Minibinder design against a bacterial LEA-2 domain protein

The target is a bacterial late embryogenesis abundant protein LEA-2 subgroup domain-containing protein.

Target sequence: MYKFLSLVAALLVLSSCTFYEPEFRGGESISDVKLEGKELHLRAGAKVYNPNGYAIKVKPSTLDIFVNEEFMGQVHLDKKFKMKAKQETMIDAPLTATLADGAMFRAMRLAGEENVTVRMQGKVKAGVWFVSKKVDVNESRSLNAMNLNLNL

Starting binder sequence: QKKKESFKKFQKKLIKKLIKPFEKEAKKEGDDDDDDDKKKPIAAAAAVVALIISDPIHFIFFPQ

The two are predicted to dock like this:
């Protein structure tokens, strides 16, 4: 009897859990930038608050990038990182962006384009507790020339 | 909205950090490296690459 009640209570707690997106808290850093041919290596850092009562682990994952539906390259998380429950974590994540052939030339042309659609596609491997999940990503957003205008 | 504004600082820093590496790689491929007209397109290319890779980085840091 108490085993059944404990199981029911556990299911009710699980069903009431809501995932809250981690919050950016500044501390942005970009370091160890190295471009070798088509491979761009860098370390990206940020202070991120995890408002959830459980840790979030992000495992090595790859996201493909398409610009105007043409493959532009991919971004790979090289090493896992963890966001501890109910606290800020300083993330320092090594990333490798592998550019497609001709991507540099297309990027030069894209800087003058008004209607640029960027789409990312792939799976982000994330885990909470001892459960891992691949999160499918298929998201697009528009860029315009004003967003690409640099103060050089 | 607030999250979007916070990430803009990251994007700006990424753009600034990519310009020099991109200019350095372009010099390896061309021996005519003193042409100032070429530096602006290379810096613009670095900015474009920075903006498009920032989307996957954002999603990796903030899984939904």
């Amino acid at each position: 009897m108490y085993k059944f009640l404990s199981l029911v209570a556990a299911l009710l707690v699980l069903s009431s859990c809501t995932f809250y997106e981690p919050e950016f808290r500044g501390g942005e850093s970009i370091s160890d930038v190295k471009l070798e041919g088509k491979e761009l290596h860098l370390r990206a850092g940020a202070k991120v608050y995890n408002p959830n009562g459980y840790a979030i682990k992000v495992k090595p994952s790859t996201l493909d990038i398409f610009v105007n539906e043409e493959f532009m390259g991919q971004v790979h998380l090289d090493k896992k990182f963890k966001m501890k429950a109910k606290q800020e974590t300083m993330i320092d994540a090594p990333l490798t962006a592998t550019l497609a052939d001709g991507a540099m030339f297309r990027a030069m042309r894209l800087a003058g384009e008004e209607n640029v659609t960027v789409r990312m596609q792939g799976k982000v491997k994330a885990g909470v507790w001892f459960v891992s999940k691949k999160v499918d990503v298929n998201e697009s957003r528009s860029l315009n020339a004003m967003n690409l205008n640099l103060n050089l | 909205q607030k999250k979007k504004e916070s990430f803009k600082k990251f994007q700006k820093k990424l753009i600034k950090k990519l310009i020099k590496p991109f200019e350095k790689e372009a010099k390896k491929e061309g021996d005519d490296d003193d042409d100032d007209d070429k530096k602006k397109p290379i810096a613009a290319a670095a900015a474009v690459v920075a903006l498009i890779i920032s989307d996957p980085i954002h999603f990796i840091f903030f899984p939904q």

All structures here are computed rather than measured, as is every judgment of whether a swap strengthens, weakens or preserves binding.

1. With Ile42 to Gln and Leu51 to Ile, both in its second helix, the binder likely ranks far below the reference (the best design so far, here the starting one). Position 42 only grazes target Met108 either way. Leu51 makes a backbone hydrogen bond to target Arg141, whereas Ile51 rests against target Leu148. Binder Phe59 also trades target Val124 and Val135 for Glu139, so the loss may reflect a poorer hydrophobic seat for that ring.

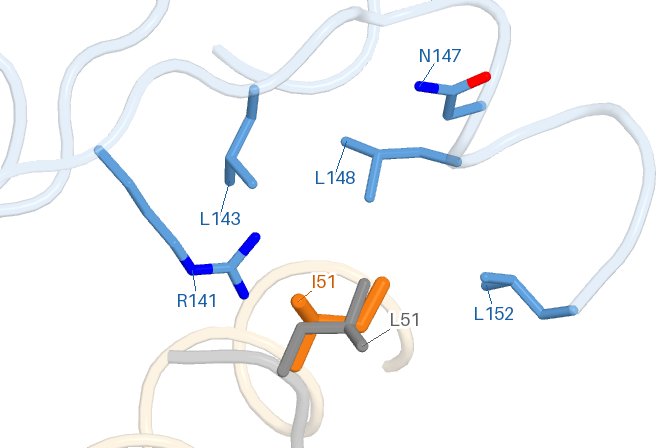
Leu51 to Ile near target Arg141, Leu143 and Leu148, with the old side chain gray, the new one orange and target residues blue. Only one of the repeated predictions is pictured each time, with dashes for its possible hydrogen bonds; the text follows the consensus of the predictions, so the two can differ.

2. Following Lys9 to Arg, Glu25 to Leu, Leu51 to Ile and Ile60 to Leu, the binder is predicted to bind more weakly. Arg9 gains a salt bridge to target Glu28, but Leu25, though still against target Leu35, cannot hydrogen bond to the backbone of target Gly37. Ile51 exchanges the bond to target Arg141 for packing on Leu143, and Leu60 leaves target Leu77 and Phe81 for Val124. The losses apparently outweigh the new charge pair.

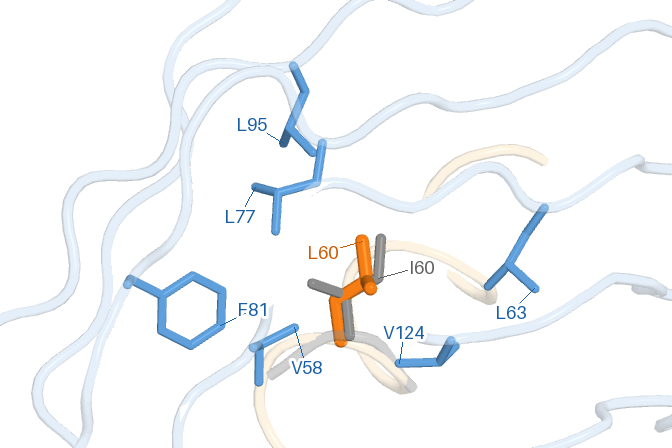
Ile60 to Leu among target Leu77, Phe81 and Val124.

3. Relative to the reference, Leu14 to Tyr, Glu25 to Ala, Leu51 to Phe and Phe62 to Tyr seem to strongly disfavor complex formation. The variant has no reliable placement, so only the old contacts are known. Leu14 lies on target Ile30, and Phe62, in the binder's tail, covers target Glu21 through Phe24 and Val48. Three swaps add bulk and the fourth removes the group that bonds to target Gly37; any could contribute.

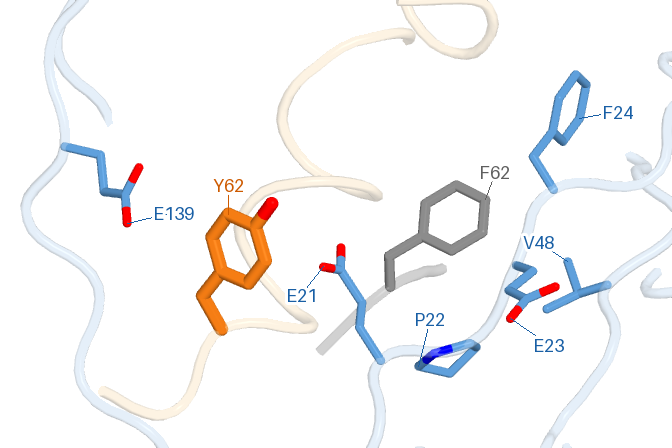
Phe62 to Tyr near target Pro22, Phe24 and Val48, with the variant laid onto the reference's pose.

4. If you swap Lys9 to His, Phe10 to Ser, Glu25 to Phe and Phe62 to Asn, predicted binding drops sharply. No dependable complex emerges. In the reference, Phe10 of the first helix covers target Glu28, Ile30 and Ala44. Replacing both it and Phe62 with small polar residues plausibly removes too much nonpolar surface.

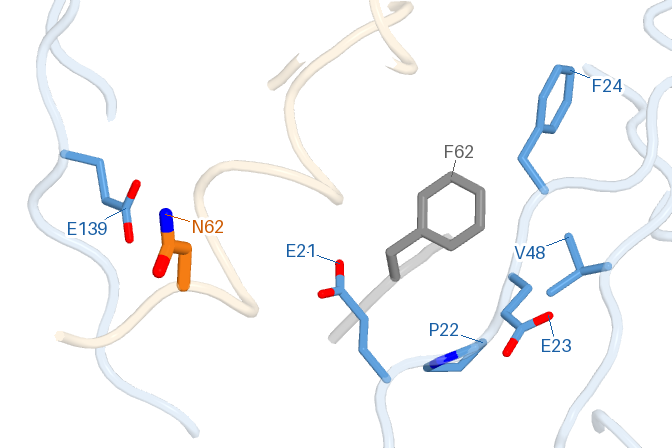
Phe62 to Asn near target Pro22, Phe24 and Val48, overlaid on the reference's pose.

5. With Asp55 to Leu and Phe59 to Tyr, the binder likely ranks far below the reference. Its position on the target becomes uncertain. Leucine cannot reproduce the salt bridge from Asp55 to target Arg141. Phe59 sits among target Leu63, Met120, Val124, Val135 and Val137, nonpolar side chains that offer a tyrosine hydroxyl little to bond with. Either swap could account for the drop.

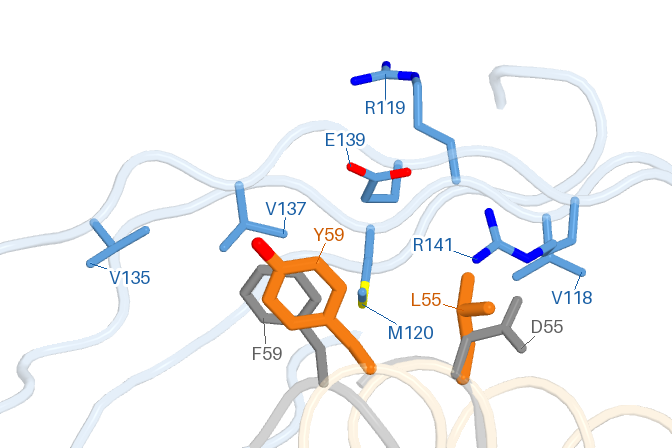
Phe59 to Tyr and Asp55 to Leu near target Met120, Val137 and Arg141.

6. Following Phe22 to Ile, Leu51 to Ile, Phe62 to Tyr and Pro63 to Tyr, the binder is expected to bind much more weakly. The model cannot place it with confidence. Phe22 spans target Leu35 and Met104, a reach isoleucine may lack. Pro63 only brushes target residues such as Phe19 and Val58, but tyrosine there makes the tail bulkier and less constrained.

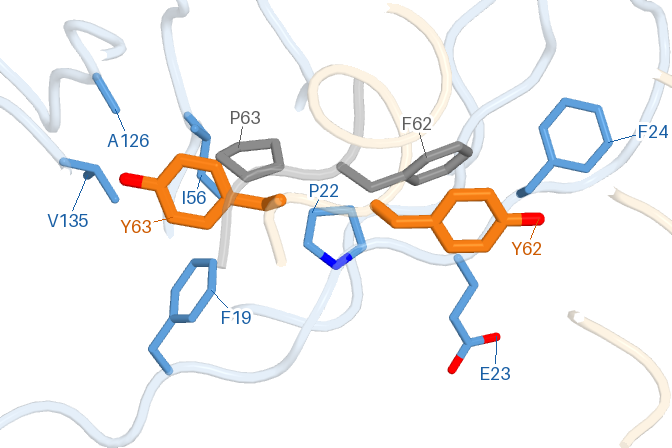
Phe62 to Tyr and Pro63 to Tyr near target Phe19, Pro22 and Phe24.

7. Relative to the reference, Lys9 to Arg and Pro56 to Leu seem to weigh heavily against complex formation. No trustworthy binding mode results. Lys9 only skims target Glu28, while Pro56 nestles among target Leu63, Ile65, Val75 and Met120. Since variant 2 docks with Arg9, Leu56 is the likelier cause: it may crowd this site or alter the local shape of the second helix.

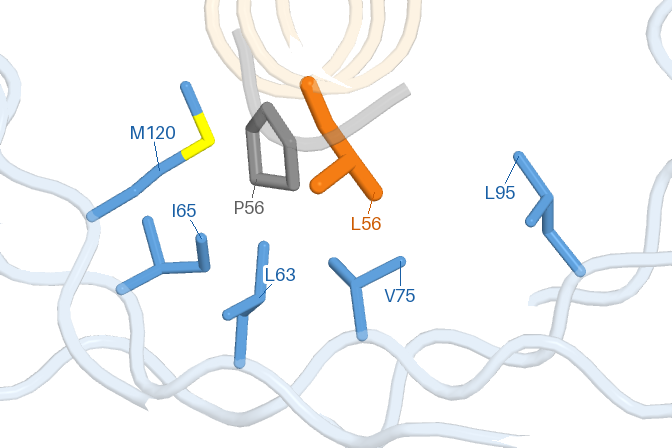
Pro56 to Leu among target Leu63, Ile65, Val75 and Met120.

8. If you swap Lys3 to Ser and Pro41 to Gln, predicted binding goes up. Ser3 gives up a salt bridge to target Glu21 and just brushes Phe24. Gln41 lies on target Met108 as the proline does, and binder Ile53 gains target Ala97. These contacts do little to explain the gain, though the charge pair is evidently dispensable here. Both swaps carry forward as the new reference.

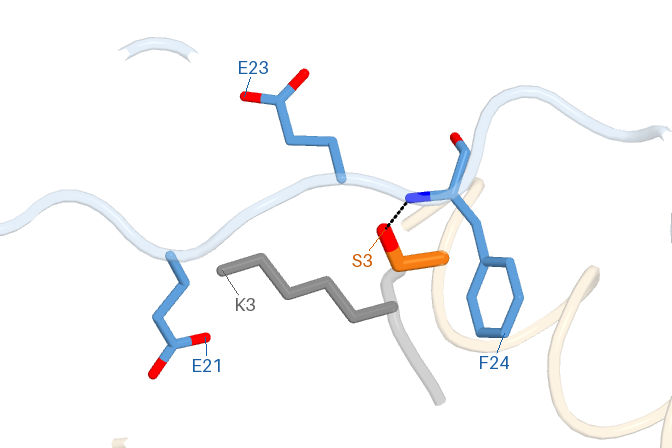
Lys3 to Ser beside target Glu21, Glu23 and Phe24.

9. With Ile15 to Arg, Val48 to Ile, Ile60 to Leu and Phe61 to Tyr, the binder likely ranks below the reference. Arg15 reaches target Leu152, Ile48 adds target Leu148, and Tyr61 hydrogen bonds to the backbone of target Ala44 but loses Ala93. Leu60 again leaves target Phe81 for Val124, and binder Ile57 loses target Leu95. Disturbed packing at the end of the second helix may cost more than the additions return.

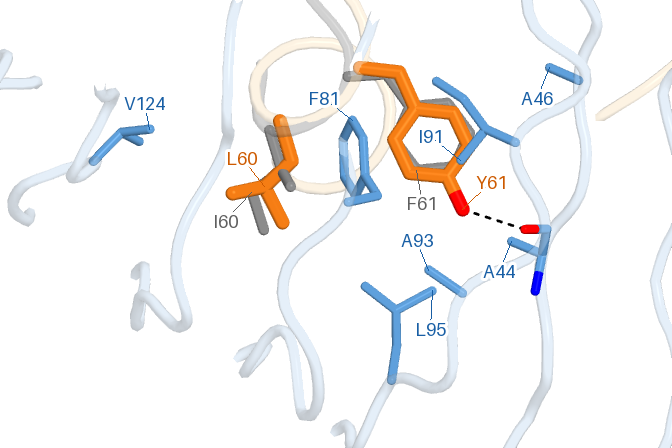
Phe61 to Tyr and Ile60 to Leu near target Ala44, Phe81, Ala93 and Val124.

10. Following Phe7 to Trp, Leu51 to Phe, Phe61 to Pro and Phe62 to Ser, modelled binding is much weaker. The variant finds no convincing position. Phe7 merely grazes target Phe24, and Leu51 in this reference packs against target Leu143 and Leu148. Phe61 fills a site formed by target Ala44, Ala46, Phe81, Ile91 and Ala93. Removing its ring along with that of Phe62 probably leaves a broad hydrophobic patch uncovered.

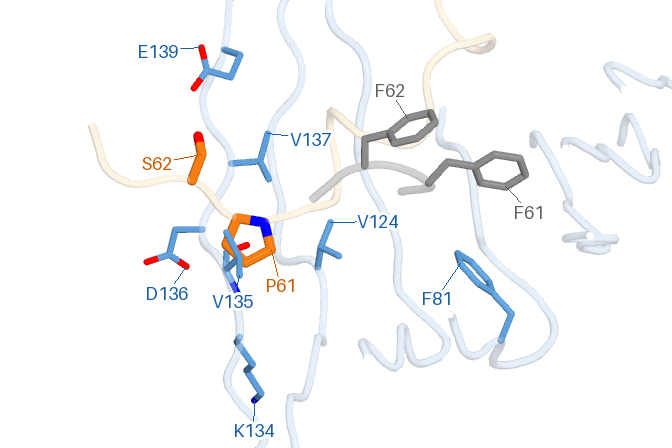
Phe61 to Pro and Phe62 to Ser with target Phe81, Val124 and Val135, superposed on the reference's pose.

11. Relative to the reference, Asp55 to Val, Phe59 to Ile, Ile60 to Ala and Gln64 to Asn seem to greatly disfavor complex formation. The docking is unreliable. The swaps remove the charge paired with target Arg141, shrink two well-packed hydrophobic side chains, and shorten the glutamine that hydrogen bonds to target Glu21. Their effects cannot be separated.

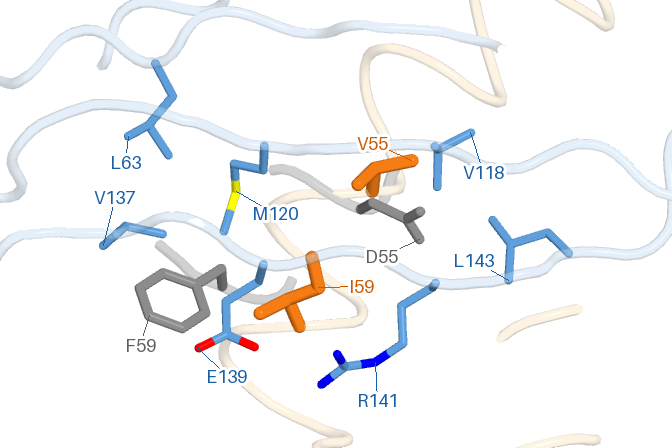
Phe59 to Ile and Asp55 to Val near target Leu63, Met120 and Arg141.

12. If you swap Phe7 to Ser, Phe10 to Trp, Lys12 to Arg and Ile42 to Val, predicted binding goes down. Trp10 trades target Ala44 for Phe24 and hydrogen bonds to the backbone at target Ser29 and Gly45. Ser7 and Arg12 make no lasting contact, and Val42 still only skims target Met108. Binder Lys13 and Glu25 lose their hydrogen bonds to the target backbone, suggesting that the first helix shifts, perhaps around the larger ring.

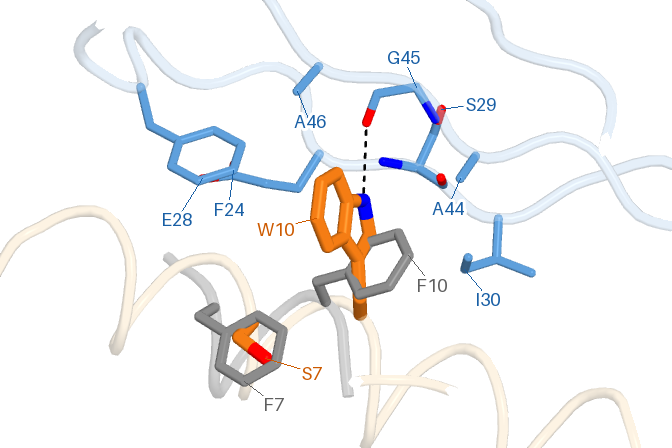
Phe10 to Trp and Phe7 to Ser near target Phe24, Ser29, Ile30 and Gly45.

13. With Ala50 to Tyr and Ile52 to Leu, the binder likely ranks well below the reference, by a wide margin. No credible pose is found. Ala50 has no steady partner, while Ile52 meets target Ile65, Val67 and Met72. Leucine preserves size and hydrophobicity, so the much larger tyrosine is the more natural suspect, although the old contacts do not show why.

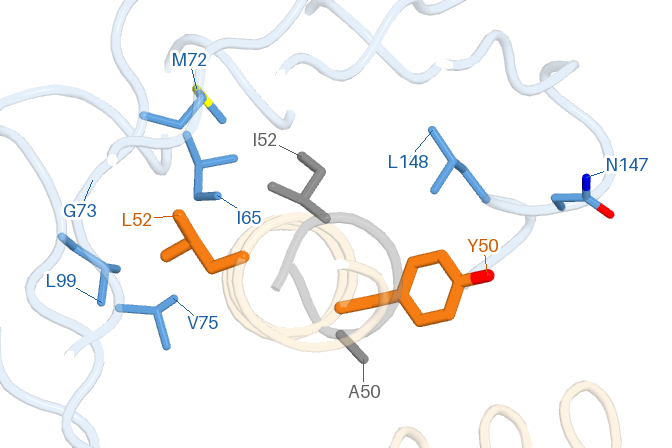
Ile52 to Leu and Ala50 to Tyr near target Ile65, Met72 and Leu148.

14. Following Gln41 to Phe and Gln64 to Asn, the binder is predicted to bind far more weakly. Phe41 keeps the contact with target Met108 and adds none. Asn64, one carbon shorter than glutamine, loses the hydrogen bond to target Glu21, and binder Asp55 no longer packs against target Arg141. These changes look modest for so large a drop.

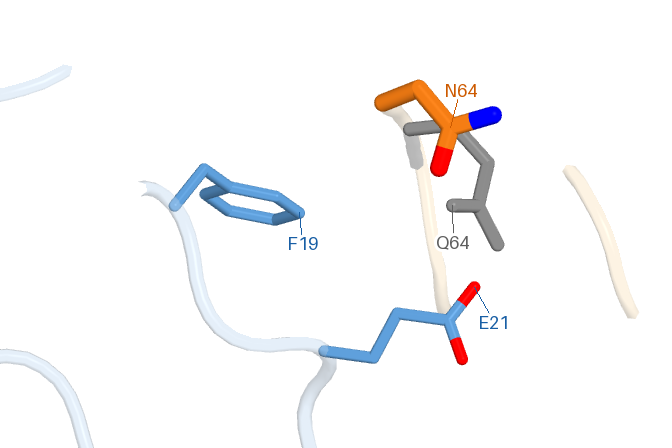
Gln64 to Asn beside target Phe19 and Glu21.

15. Relative to the reference, Glu25 to Gln and Asp55 to Val seem to strongly disfavor complex formation. Gln25 stays on target Leu35 but loses the bond to Gly37. Val55 packs against target Val118 and Met120 without the salt bridge to Arg141. Every variant lacking Asp55 falls far in the predictions, suggesting that a nonpolar side chain cannot replace this charge, though it is never swapped alone.

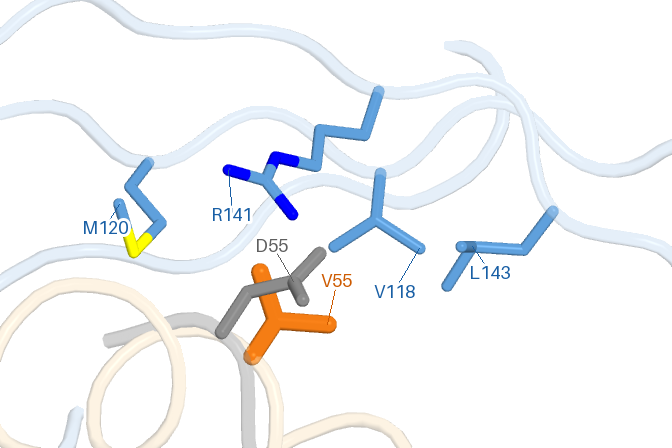
Asp55 to Val among target Val118, Met120 and Arg141.

16. If you swap Lys9 to Arg, Glu25 to Arg, Ala45 to Gly and Ile52 to Leu, predicted binding rises. Arg9 forms a salt bridge with target Glu28. Arg25 keeps both the packing on target Leu35 and the backbone bond to Gly37, despite the reversed charge. Leu52 trades target Ile65 for Val118. Gly45 loosens contact with target Ala107 and Met108, while binder Phe22 gains target Leu99 and binder Ile42 gains target Met104, so the helices may settle differently. No single swap can be credited, and all four enter the reference.

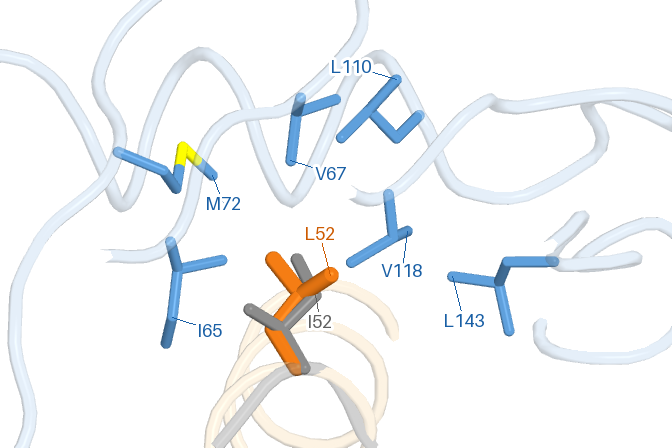
Ile52 to Leu among target Ile65, Val67, Met72 and Val118.

17. With Phe7 to Ile, Gln41 to Ile, Leu52 to Trp and Phe61 to Asn, the binder likely ranks far below the reference. Its placement is too uncertain to read contacts from. Phe7 now rests on target Phe24, and Gln41 only brushes target Met108. Tryptophan may overfill the site of Leu52, and polar asparagine is a poor match for the hydrophobic surroundings of Phe61.

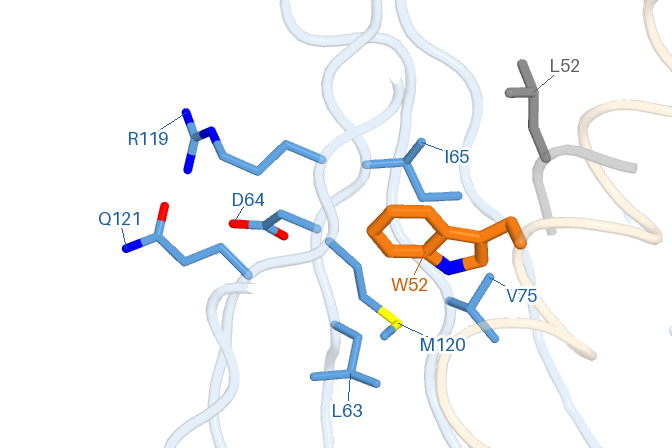
Leu52 to Trp near target Leu63, Ile65 and Met120, laid onto the reference's pose.

18. Following Ser3 to Tyr, Ile19 to Val, Phe22 to Ile and Lys40 to Leu, expected binding is much weaker. Tyr3 hardly reaches target Glu21, and binder position 40 has no steady contact either way. Val19 loses target Leu152, while Ile22 keeps target Met104 but loses Leu35 and Leu99. The smaller side chains probably loosen the first helix's hold.

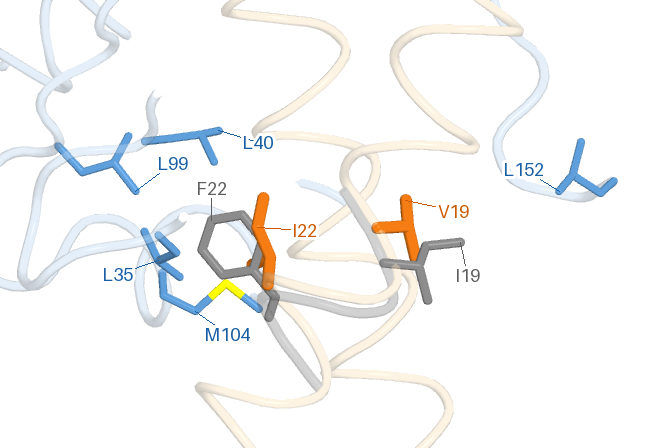
Phe22 to Ile and Ile19 to Val near target Leu35, Leu99, Met104 and Leu152.

The best design overall is variant 16, which combines Lys3 to Ser, Lys9 to Arg, Glu25 to Arg, Pro41 to Gln, Ala45 to Gly and Ile52 to Leu. It ranks above the start in predicted binding, with a confidently modelled interface.

Final binder sequence: QKSKESFKRFQKKLIKKLIKPFEKRAKKEGDDDDDDDKKKQIAAGAAVVALLISDPIHFIFFPQ

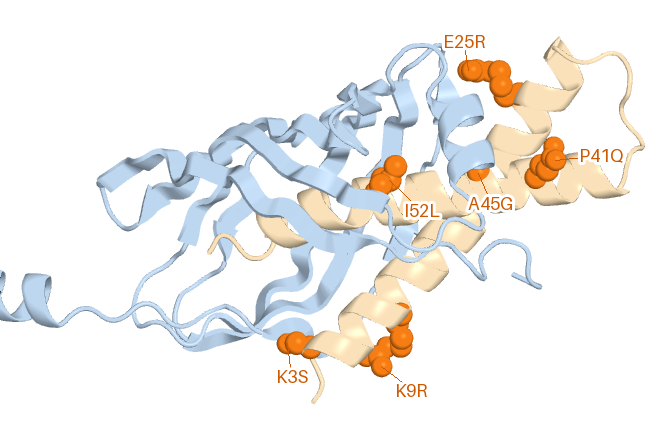
The whole final complex, with the target pale blue, the binder pale orange and side chains that differ from the start as orange spheres.

The predictions favor a binder that lays closely fitted hydrophobic side chains along the target's strands. The second helix and tail carry much of the interface: Leu or Ile at 52 against target Val67 and Met72, compact Pro56 by target Leu63 and Ile65, Phe59 among target Met120, Val124 and Val137, Ile60 and Phe61 around target Phe81, and Phe62 on target Phe24. Binder Val48 and Leu51 cover target Ala107, Leu110, Leu143 and Leu148. In the first helix, the predictions favor Phe10 on target Ile30 and Phe22 across target Leu35, Leu99 and Met104.

The favored polar contacts are binder Asp55 with target Arg141, binder Arg9 with target Glu28, and a side chain at binder position 25 that bonds to the backbone of target Gly37. Because swaps come in groups, each preference is an inference. The predictions argue against removing the charge at 55, shrinking the core phenylalanines or making them more polar, and adding bulk at 50, 52 or 56. Extra contacts do not ensure better predicted binding when existing ones are lost in exchange.